# Notebook: a nanobody against a probable zinc-binding protein from Massilia

The target is the probable zinc-binding domain-containing protein from Massilia; the sequence shown may be one domain of it.

Target sequence: MDALKKKRGLPPPATALADPRQWSEKSQGSVAASFRTHYTDQAYRCHACRKEALFSAAEQKFVYEVKKTHIDVRRVLCEACWRERRAVQGKIAACEAQWAASKPELALDAAFLSTWRALLLEHHHYGARLNRATSNMLHKLLDRLVEAN

Starting nanobody, numbered sequentially from its first residue: QVQLVESGGGLVQAGGSLTLSCVASGRTYSIQIVGWFRQAPGKEREFVAAIILFNSKTNYADSVKGRFTISRDDAKNTVYLQMNSLKPEETAVYYCAAEPVATTNYPPENFDYWGQGTQVTVSS

Here is the predicted structure of the unmutated complex.
Amino acid sequence: MDALKKKRGLPPPATALADPRQWSEKSQGSVAASFRTHYTDQAYRCHACRKEALFSAAEQKFVYEVKKTHIDVRRVLCEACWRERRAVQGKIAACEAQWAASKPELALDAAFLSTWRALLLEHHHYGARLNRATSNMLHKLLDRLVEAN
Amino acid sequence: QVQLVESGGGLVQAGGSLTLSCVASGRTYSIQIVGWFRQAPGKEREFVAAIILFNSKTNYADSVKGRFTISRDDAKNTVYLQMNSLKPEETAVYYCAAEPVATTNYPPENFDYWGQGTQVTVSS
Repeated sequence: MDALKKKRGLPPPATALADPRQWSEKSQGSVAASFRTHYTDQAYRCHACRKEALFSAAEQKFVYEVKKTHIDVRRVLCEACWRERRAVQGKIAACEAQWAASKPELALDAAFLSTWRALLLEHHHYGARLNRATSNMLHKLLDRLVEAN
Repeated sequence: QVQLVESGGGLVQAGGSLTLSCVASGRTYSIQIVGWFRQAPGKEREFVAAIILFNSKTNYADSVKGRFTISRDDAKNTVYLQMNSLKPEETAVYYCAAEPVATTNYPPENFDYWGQGTQVTVSS
């Protein structure tokens, strides 16, 4: 197949008109962003799965003007990995709630502690800050359980 | 999902040495234990060695203590089994297995993920 025909078949990057008056108040204070007249399709590579992804101009307009996401926030995860990060965050919150309610029992539960620790590491893989205090606590508790062989 | 791939099996003379490798891929953050098992013809799958990943604590079957060493290379997501002073009765298919819960016992039914196995043959 002719390489020229493949390149001619690629759609051009789409654009959408920007309306900065619709941005959040904090975004309207951004000096660099004050010159933006259009959004343009942004191709990027997901930091977690490394697949190519697109932050379309239309989606940028919705995100910045309707959802009021700060104009300087850059998309680093693809939609699938972002959903996975959110799911992991929810599971961590569930572990925290269970822990708050049942510490003495759960401190002896190797399956619960192992799951919680794995979730913290997965969340960190998706770019979240690792909760060092919780990670250290889980390490100590698991050490005690495996030492008691 | 986690996938495990063993390599390094083969034919070796009694008293010889062999190194097995187990490469993990996929959601490896969920794995807490990697173990080696073996199965000789007509026998049940038996535990050989395990390593607990969060603290590197190792455990061995009594029959292999002092001769086998389990180790890891986190950069390569690989666990190794160094087998020295091999005996003909250690002829078997060797399997790598992984478990998401840190435990102190290693029956095969506790392990969620298994490799395809690699044949080790020790000639007299």

Every structure and every binding effect described here comes from computer prediction; nothing was measured in a laboratory.

## Trial 1: alanine in place of Thr104

The first mutation puts alanine in place of Thr104, in the binder's CDR3 loop. It ranks better than the starting design, so it is carried forward and becomes the baseline. Thr104 packs against the target's Val146, near the end of a helix, and Asn149, in the loop that follows. Ala104 keeps both neighbors, so the contact list alone does not account for the gain. A plausible reason is that a smaller side chain without a hydroxyl group sits more easily beside Val146.

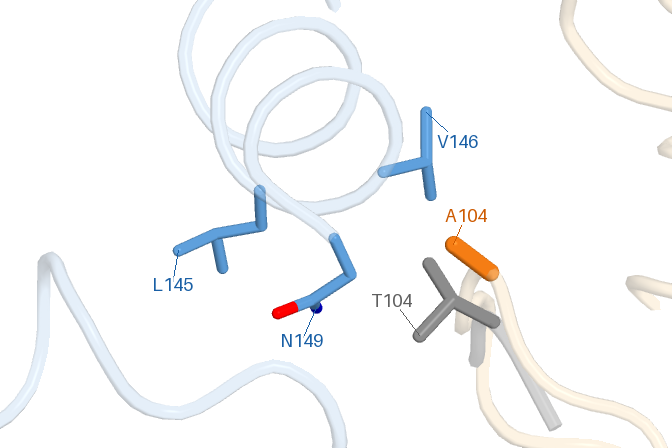
Close-up of alanine in place of Thr104, with the old side chain in gray, the new one in orange and the target's Leu145, Val146 and Asn149 in blue. In every panel, a dashed line is a polar contact in that particular model; the text goes by what most predictions agree on, which may be fewer bonds.

## Trial 2: methionine in place of Phe54

This mutation puts methionine in place of Phe54, in CDR2. The modelled interaction gets far weaker, and the baseline stays as it is. In the baseline, Phe54 lies against five helical residues of the target: Arg117, His139, Leu142, Asp143 and Val146. With Met54 the prediction does not settle on a trustworthy placement, so there are no new contacts to compare. Methionine is nonpolar too, but it has no ring, which suggests that greasiness alone does not meet the needs of this site.

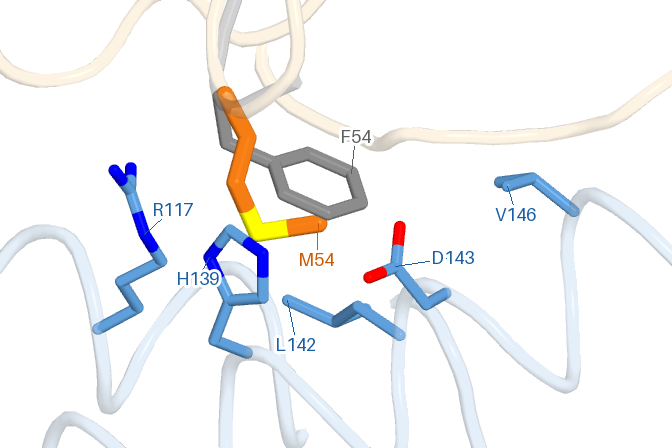
Close-up of methionine in place of Phe54, the variant laid onto the earlier design's pose, with the target's Arg117, His139, Leu142, Asp143 and Val146.

## Trial 3: threonine in place of Ser30

Here threonine takes the place of Ser30, in CDR1. The variant is far inferior to the baseline by the score and is not carried forward. Ser30 only grazes the target's helical Ala118, and the model with Thr30 gives no binding arrangement that can be relied on. Threonine keeps the hydroxyl group and adds a methyl, so the extra bulk may be unwelcome. Still, so slight a contact does not really explain so large a drop.

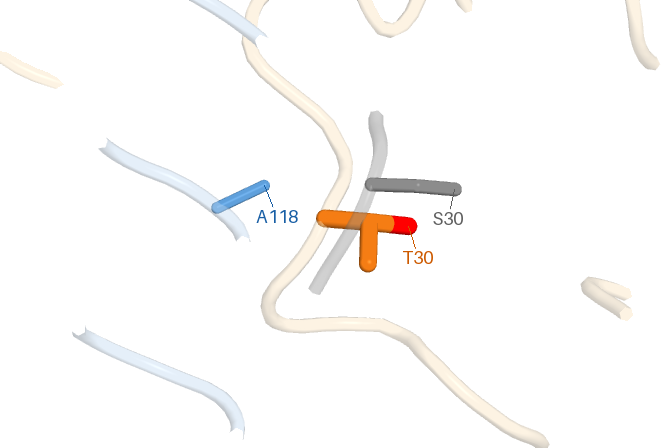
Close-up of threonine in place of Ser30, with the target's Ala118.

## Trial 4: aspartate in place of Asn55

This mutation puts aspartate in place of Asn55, the CDR2 residue next to Phe54. It is expected to reduce affinity by a large margin, and the baseline is unchanged. Asn55 forms a hydrogen bond with the target's Asp143. The two side chains, asparagine and aspartate, are almost the same size, but aspartate normally carries a negative charge. Facing another aspartate, it probably meets repulsion where the neutral residue finds a partner. The prediction loses confidence in the pose, so the fate of the hydrogen bond cannot be read directly.

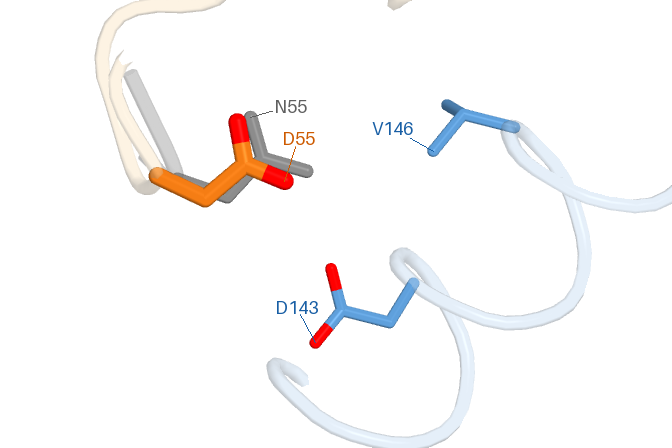
Close-up of aspartate in place of Asn55, the variant laid onto the earlier design's pose, with the target's Asp143 and Val146.

## Trial 5: tyrosine in place of Phe54

Tyrosine now replaces Phe54, the CDR2 residue also changed in Trial 2. The modelled interface deteriorates sharply, and Phe54 stays in the baseline. Phe54 rests on Arg117, His139, Leu142, Asp143 and Val146 of the target. Tyrosine keeps the aromatic ring and adds a hydroxyl group, yet no dependable pose emerges. The added polar group may fit poorly among these neighbors, though the contacts cannot confirm it. An aromatic ring, by itself, does not guarantee a good prediction here.

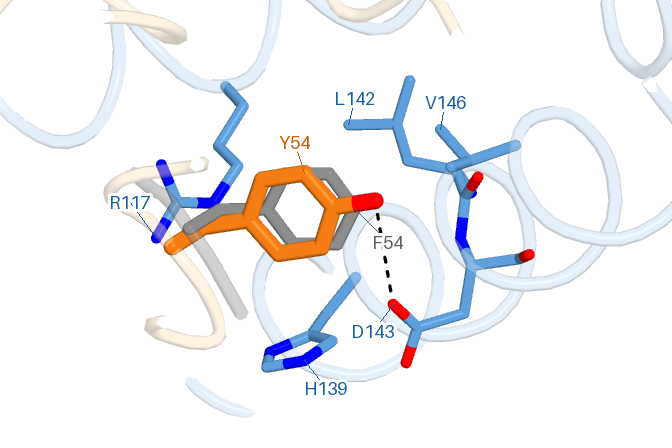
Close-up of tyrosine in place of Phe54, with the target's Arg117, His139, Leu142, Asp143 and Val146.

## Trial 6: tryptophan in place of Ala104

This mutation puts tryptophan in place of Ala104, the CDR3 residue introduced in Trial 1. It ranks far worse than the baseline, which keeps its alanine. Ala104 packs on the target's Val146 and Asn149. Once the large tryptophan is there, the model no longer places the binder with confidence. Size is the likely problem: the spot accepts a small side chain, and a bulky double ring probably cannot share it without pushing the loop away.

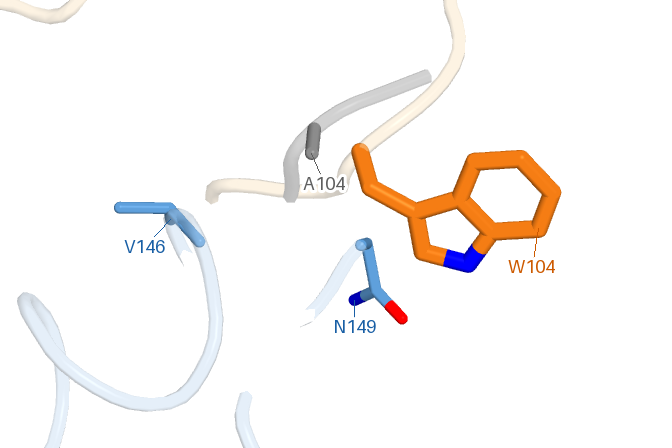
Close-up of tryptophan in place of Ala104, the variant laid onto the earlier design's pose, with the target's Val146 and Asn149.

## Trial 7: methionine in place of Thr103

Methionine replaces Thr103, the CDR3 residue just before Ala104. The variant is inferior by the score, though not by the widest of margins, and the baseline stands. Thr103 has only a marginal contact with the target's Val146, and the model of Met103 offers no reliable pose from which to read a replacement. Methionine is longer and less polar than threonine, and that may disturb a loop that is already well placed. The faint original contact gives little support for any firmer explanation.

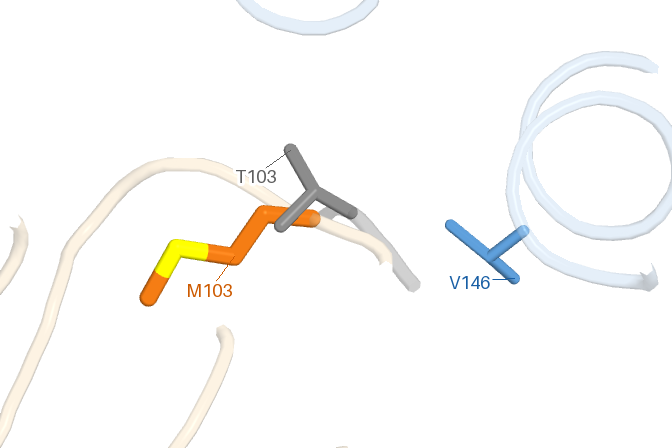
Close-up of methionine in place of Thr103, with the target's Val146.

## Trial 8: serine in place of Asn55

Serine takes the place of Asn55, the CDR2 position that received aspartate in Trial 4. The modelled interaction gets weaker, and Asn55 remains in the baseline. Asn55 hydrogen-bonds to the target's Asp143. Serine is neutral and can also form hydrogen bonds, but it is shorter, so it may fall short of the same partner. The uncertain pose leaves that as an inference.

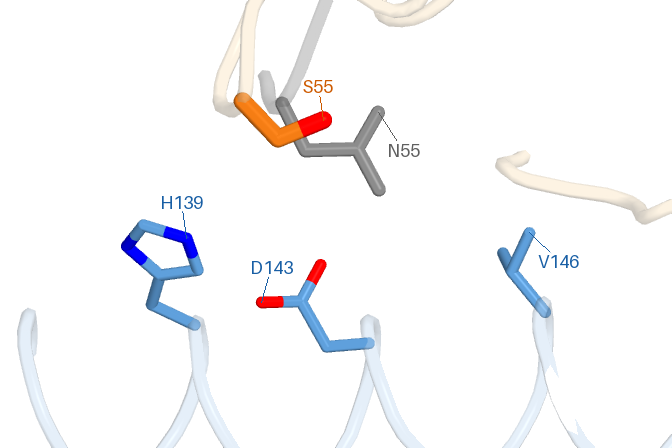
Close-up of serine in place of Asn55, with the target's His139, Asp143 and Val146.

## Trial 9: lysine in place of Pro100

This mutation puts lysine in place of Pro100, near the start of CDR3. It ranks far better than the baseline and is carried forward, joining Ala104. The contacts do not explain why. Pro100 comes only slightly near the target's Ser114, and Lys100 does no more. Elsewhere, the hydrogen bond from the binder's Tyr29 to the target's His125 disappears, as does the packing of Ala104 on Asn149. Lysine is flexible and positively charged where proline is rigid and neutral, but the model does not show how either difference would help.

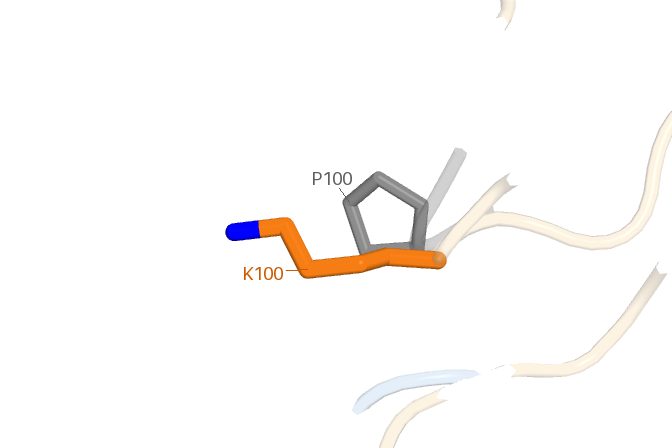
Close-up of lysine in place of Pro100, where no target residue is close enough to be drawn.

## Trial 10: tryptophan in place of Phe54

Tryptophan now replaces Phe54 in CDR2. The modelled interface improves, and the baseline becomes the design with Ala104, Lys100 and Trp54. Phe54 packs on the target's Arg117, His139, Leu142, Asp143 and Val146, and its backbone hydrogen-bonds to His139. Trp54 packs on the same five residues and gains a hydrogen bond to Asp143, while the backbone bond to His139 is no longer seen. The binder's Ile52 also loses its packing on Val146. The larger aromatic surface and the new hydrogen bond plausibly outweigh these losses.

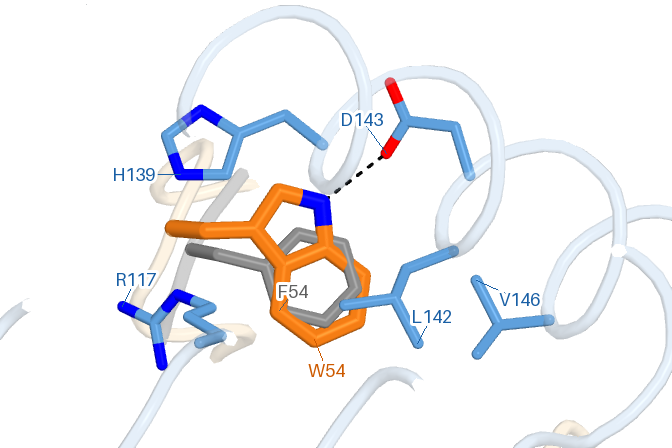
Close-up of tryptophan in place of Phe54, with the target's Arg117, His139, Leu142, Asp143 and Val146.

## Trial 11: aspartate in place of Tyr29

Here aspartate takes the place of Tyr29, in CDR1. The mutation is expected to reduce affinity greatly, and the baseline keeps its tyrosine. Tyr29 packs on three helical target residues, Leu121, Glu122 and His125. Aspartate offers no ring to cover them, and its negative charge would sit near that of Glu122. Either change could plausibly hurt, and the prediction no longer gives a pose worth trusting.

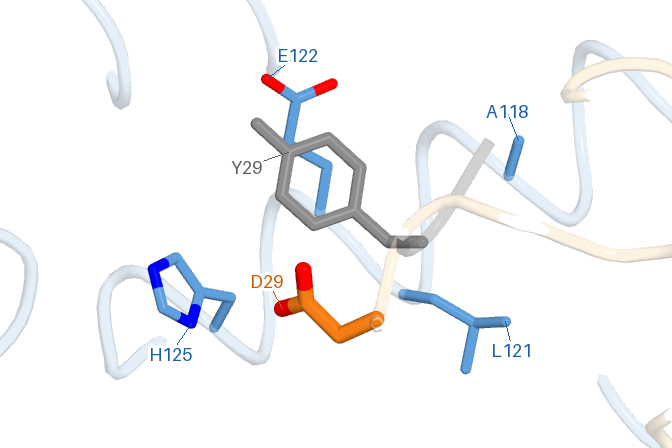
Close-up of aspartate in place of Tyr29, with the target's Ala118, Leu121, Glu122 and His125.

## Trial 12: isoleucine in place of Val101

Isoleucine replaces Val101, in CDR3. The modelled interaction is about as strong as before, so the mutation is not carried forward. Val101 packs on the target's Ala110 and Ala111, two small residues on a helix, and Ile101 packs on the same pair. Both side chains are branched and nonpolar, and the one extra carbon appears to be tolerated without adding anything noticeable.

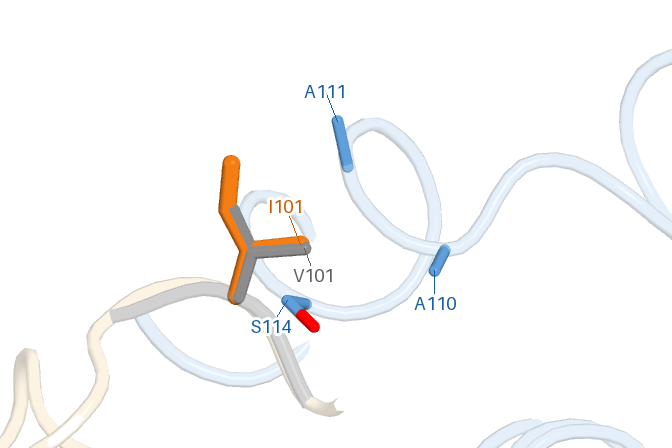
Close-up of isoleucine in place of Val101, with the target's Ala110, Ala111 and Ser114.

## Trial 13: tryptophan in place of Val101

Tryptophan now takes the place of Val101, the position just tested with isoleucine. The variant is far inferior to the baseline by the score, and Val101 stays. The valine sits against Ala110 and Ala111 of the target, but with Trp101 the predicted arrangement is too uncertain to interpret. Tryptophan is nonpolar enough for such neighbors, so its much greater size is the more likely fault.

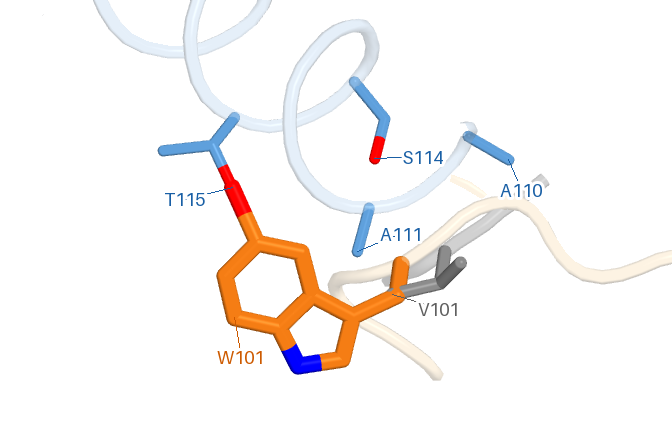
Close-up of tryptophan in place of Val101, with the target's Ala110, Ala111, Ser114 and Thr115.

## Trial 14: histidine in place of Arg27

Histidine replaces Arg27, in CDR1. The variant ranks level with the baseline, which therefore keeps the arginine. Arg27 forms a salt bridge with the target's Glu122, whereas His27 makes no lasting contact with the target. Losing a charged pair at so little predicted cost suggests that this salt bridge contributes only modestly here.

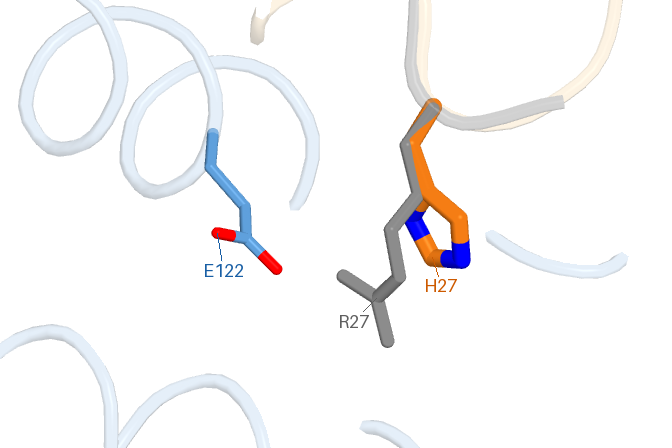
Close-up of histidine in place of Arg27, with the target's Glu122.

## Trial 15: tryptophan in place of Tyr29

This mutation puts tryptophan in place of Tyr29, the CDR1 position that received aspartate in Trial 11. The modelled interface neither improves nor deteriorates appreciably, and the baseline is kept. Tyr29 and Trp29 pack on the same target residues, Leu121, Glu122 and His125. Both are large and aromatic, which probably matters more here than the tyrosine's hydroxyl group.

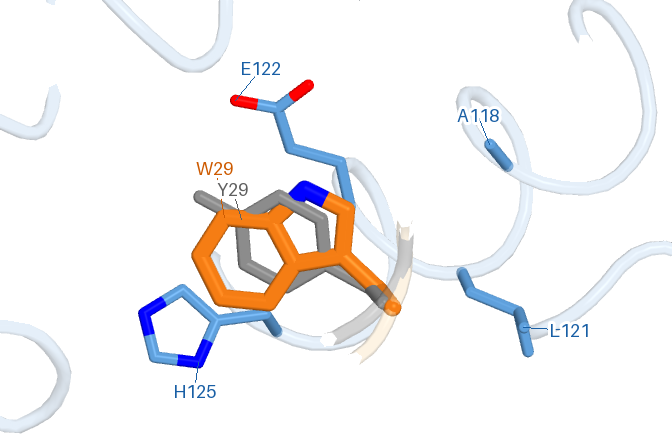
Close-up of tryptophan in place of Tyr29, with the target's Ala118, Leu121, Glu122 and His125.

## Trial 16: aspartate in place of Trp54

Aspartate takes the place of Trp54 in CDR2. The modelled interaction gets far weaker, and the baseline holds. Trp54 packs on the target's Arg117, His139, Leu142, Asp143 and Val146 and hydrogen-bonds to Asp143. Aspartate is small, has no ring and brings a negative charge toward Asp143, so it probably loses the packing and adds repulsion. No confident new contacts are available to test that reading.

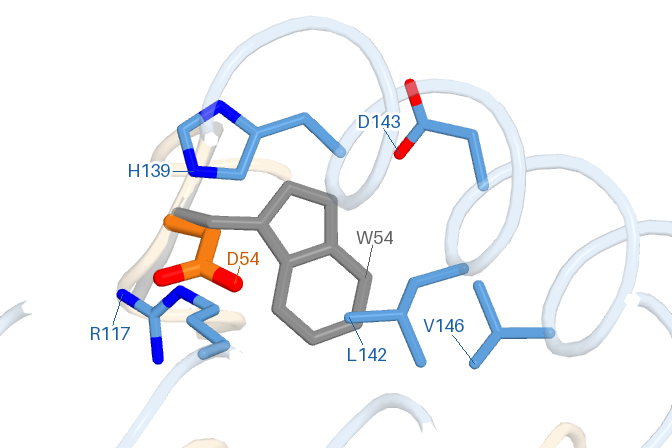
Close-up of aspartate in place of Trp54, the variant laid onto the earlier design's pose, with the target's Arg117, His139, Leu142, Asp143 and Val146.

## The overall best design

The best design carries Ala104, Lys100 and Trp54, and it ranks far better than the starting nanobody.

Final nanobody sequence: QVQLVESGGGLVQAGGSLTLSCVASGRTYSIQIVGWFRQAPGKEREFVAAIILWNSKTNYADSVKGRFTISRDDAKNTVYLQMNSLKPEETAVYYCAAEKVATANYPPENFDYWGQGTQVTVSS

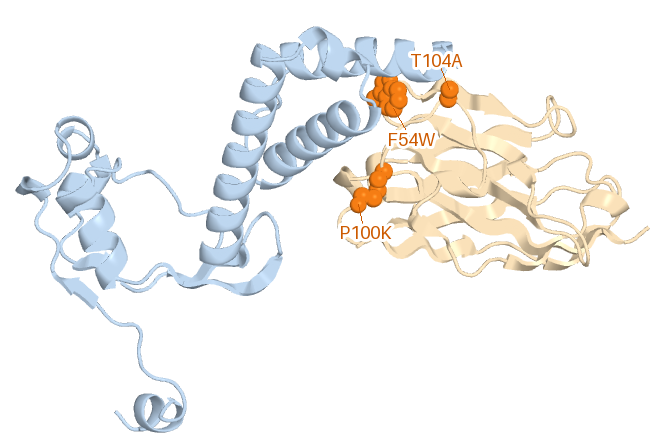
The whole final complex, with the target in pale blue, the binder in pale orange and the side chains that differ from the start as orange spheres.

## What this target wants from a binder

The predictions favor a broad aromatic side chain at position 54, set against Arg117, His139, Leu142, Asp143 and Val146 of the target. Tryptophan ranks above phenylalanine, while methionine, tyrosine and aspartate all fall far behind. Beside it, position 55 favors asparagine, a neutral partner for Asp143; aspartate and the shorter serine both do worse.

Position 29 wants a large aromatic residue over Leu121, Glu122 and His125. Tyrosine and tryptophan serve about equally well, and aspartate does not. Position 101 suits a modest, branched nonpolar side chain against Ala110 and Ala111: valine or isoleucine, not tryptophan. Position 104 favors alanine beside Val146 and Asn149, and tryptophan is again too much.

Lysine at position 100 brings a large predicted gain, but without a contact to explain it, it is a result to note rather than a rule to copy. Arg27 appears replaceable, at least by histidine. Ser30 and Thr103 touch the target little, yet the one substitution tried at each is unfavorable, so weak contact does not mean freedom to change.

Some contacts in the final model remain untested by mutation: Gln32 with Ser114 and Arg117, Lys57 in a salt bridge with Glu147, and the backbone of Ala102 with Ser114. They are reasonable to preserve, but their importance is unproven. Overall, the predictions advise against negative charge near Asp143 or Glu122, and against bulky side chains where CDR3 meets the target's small residues or Val146.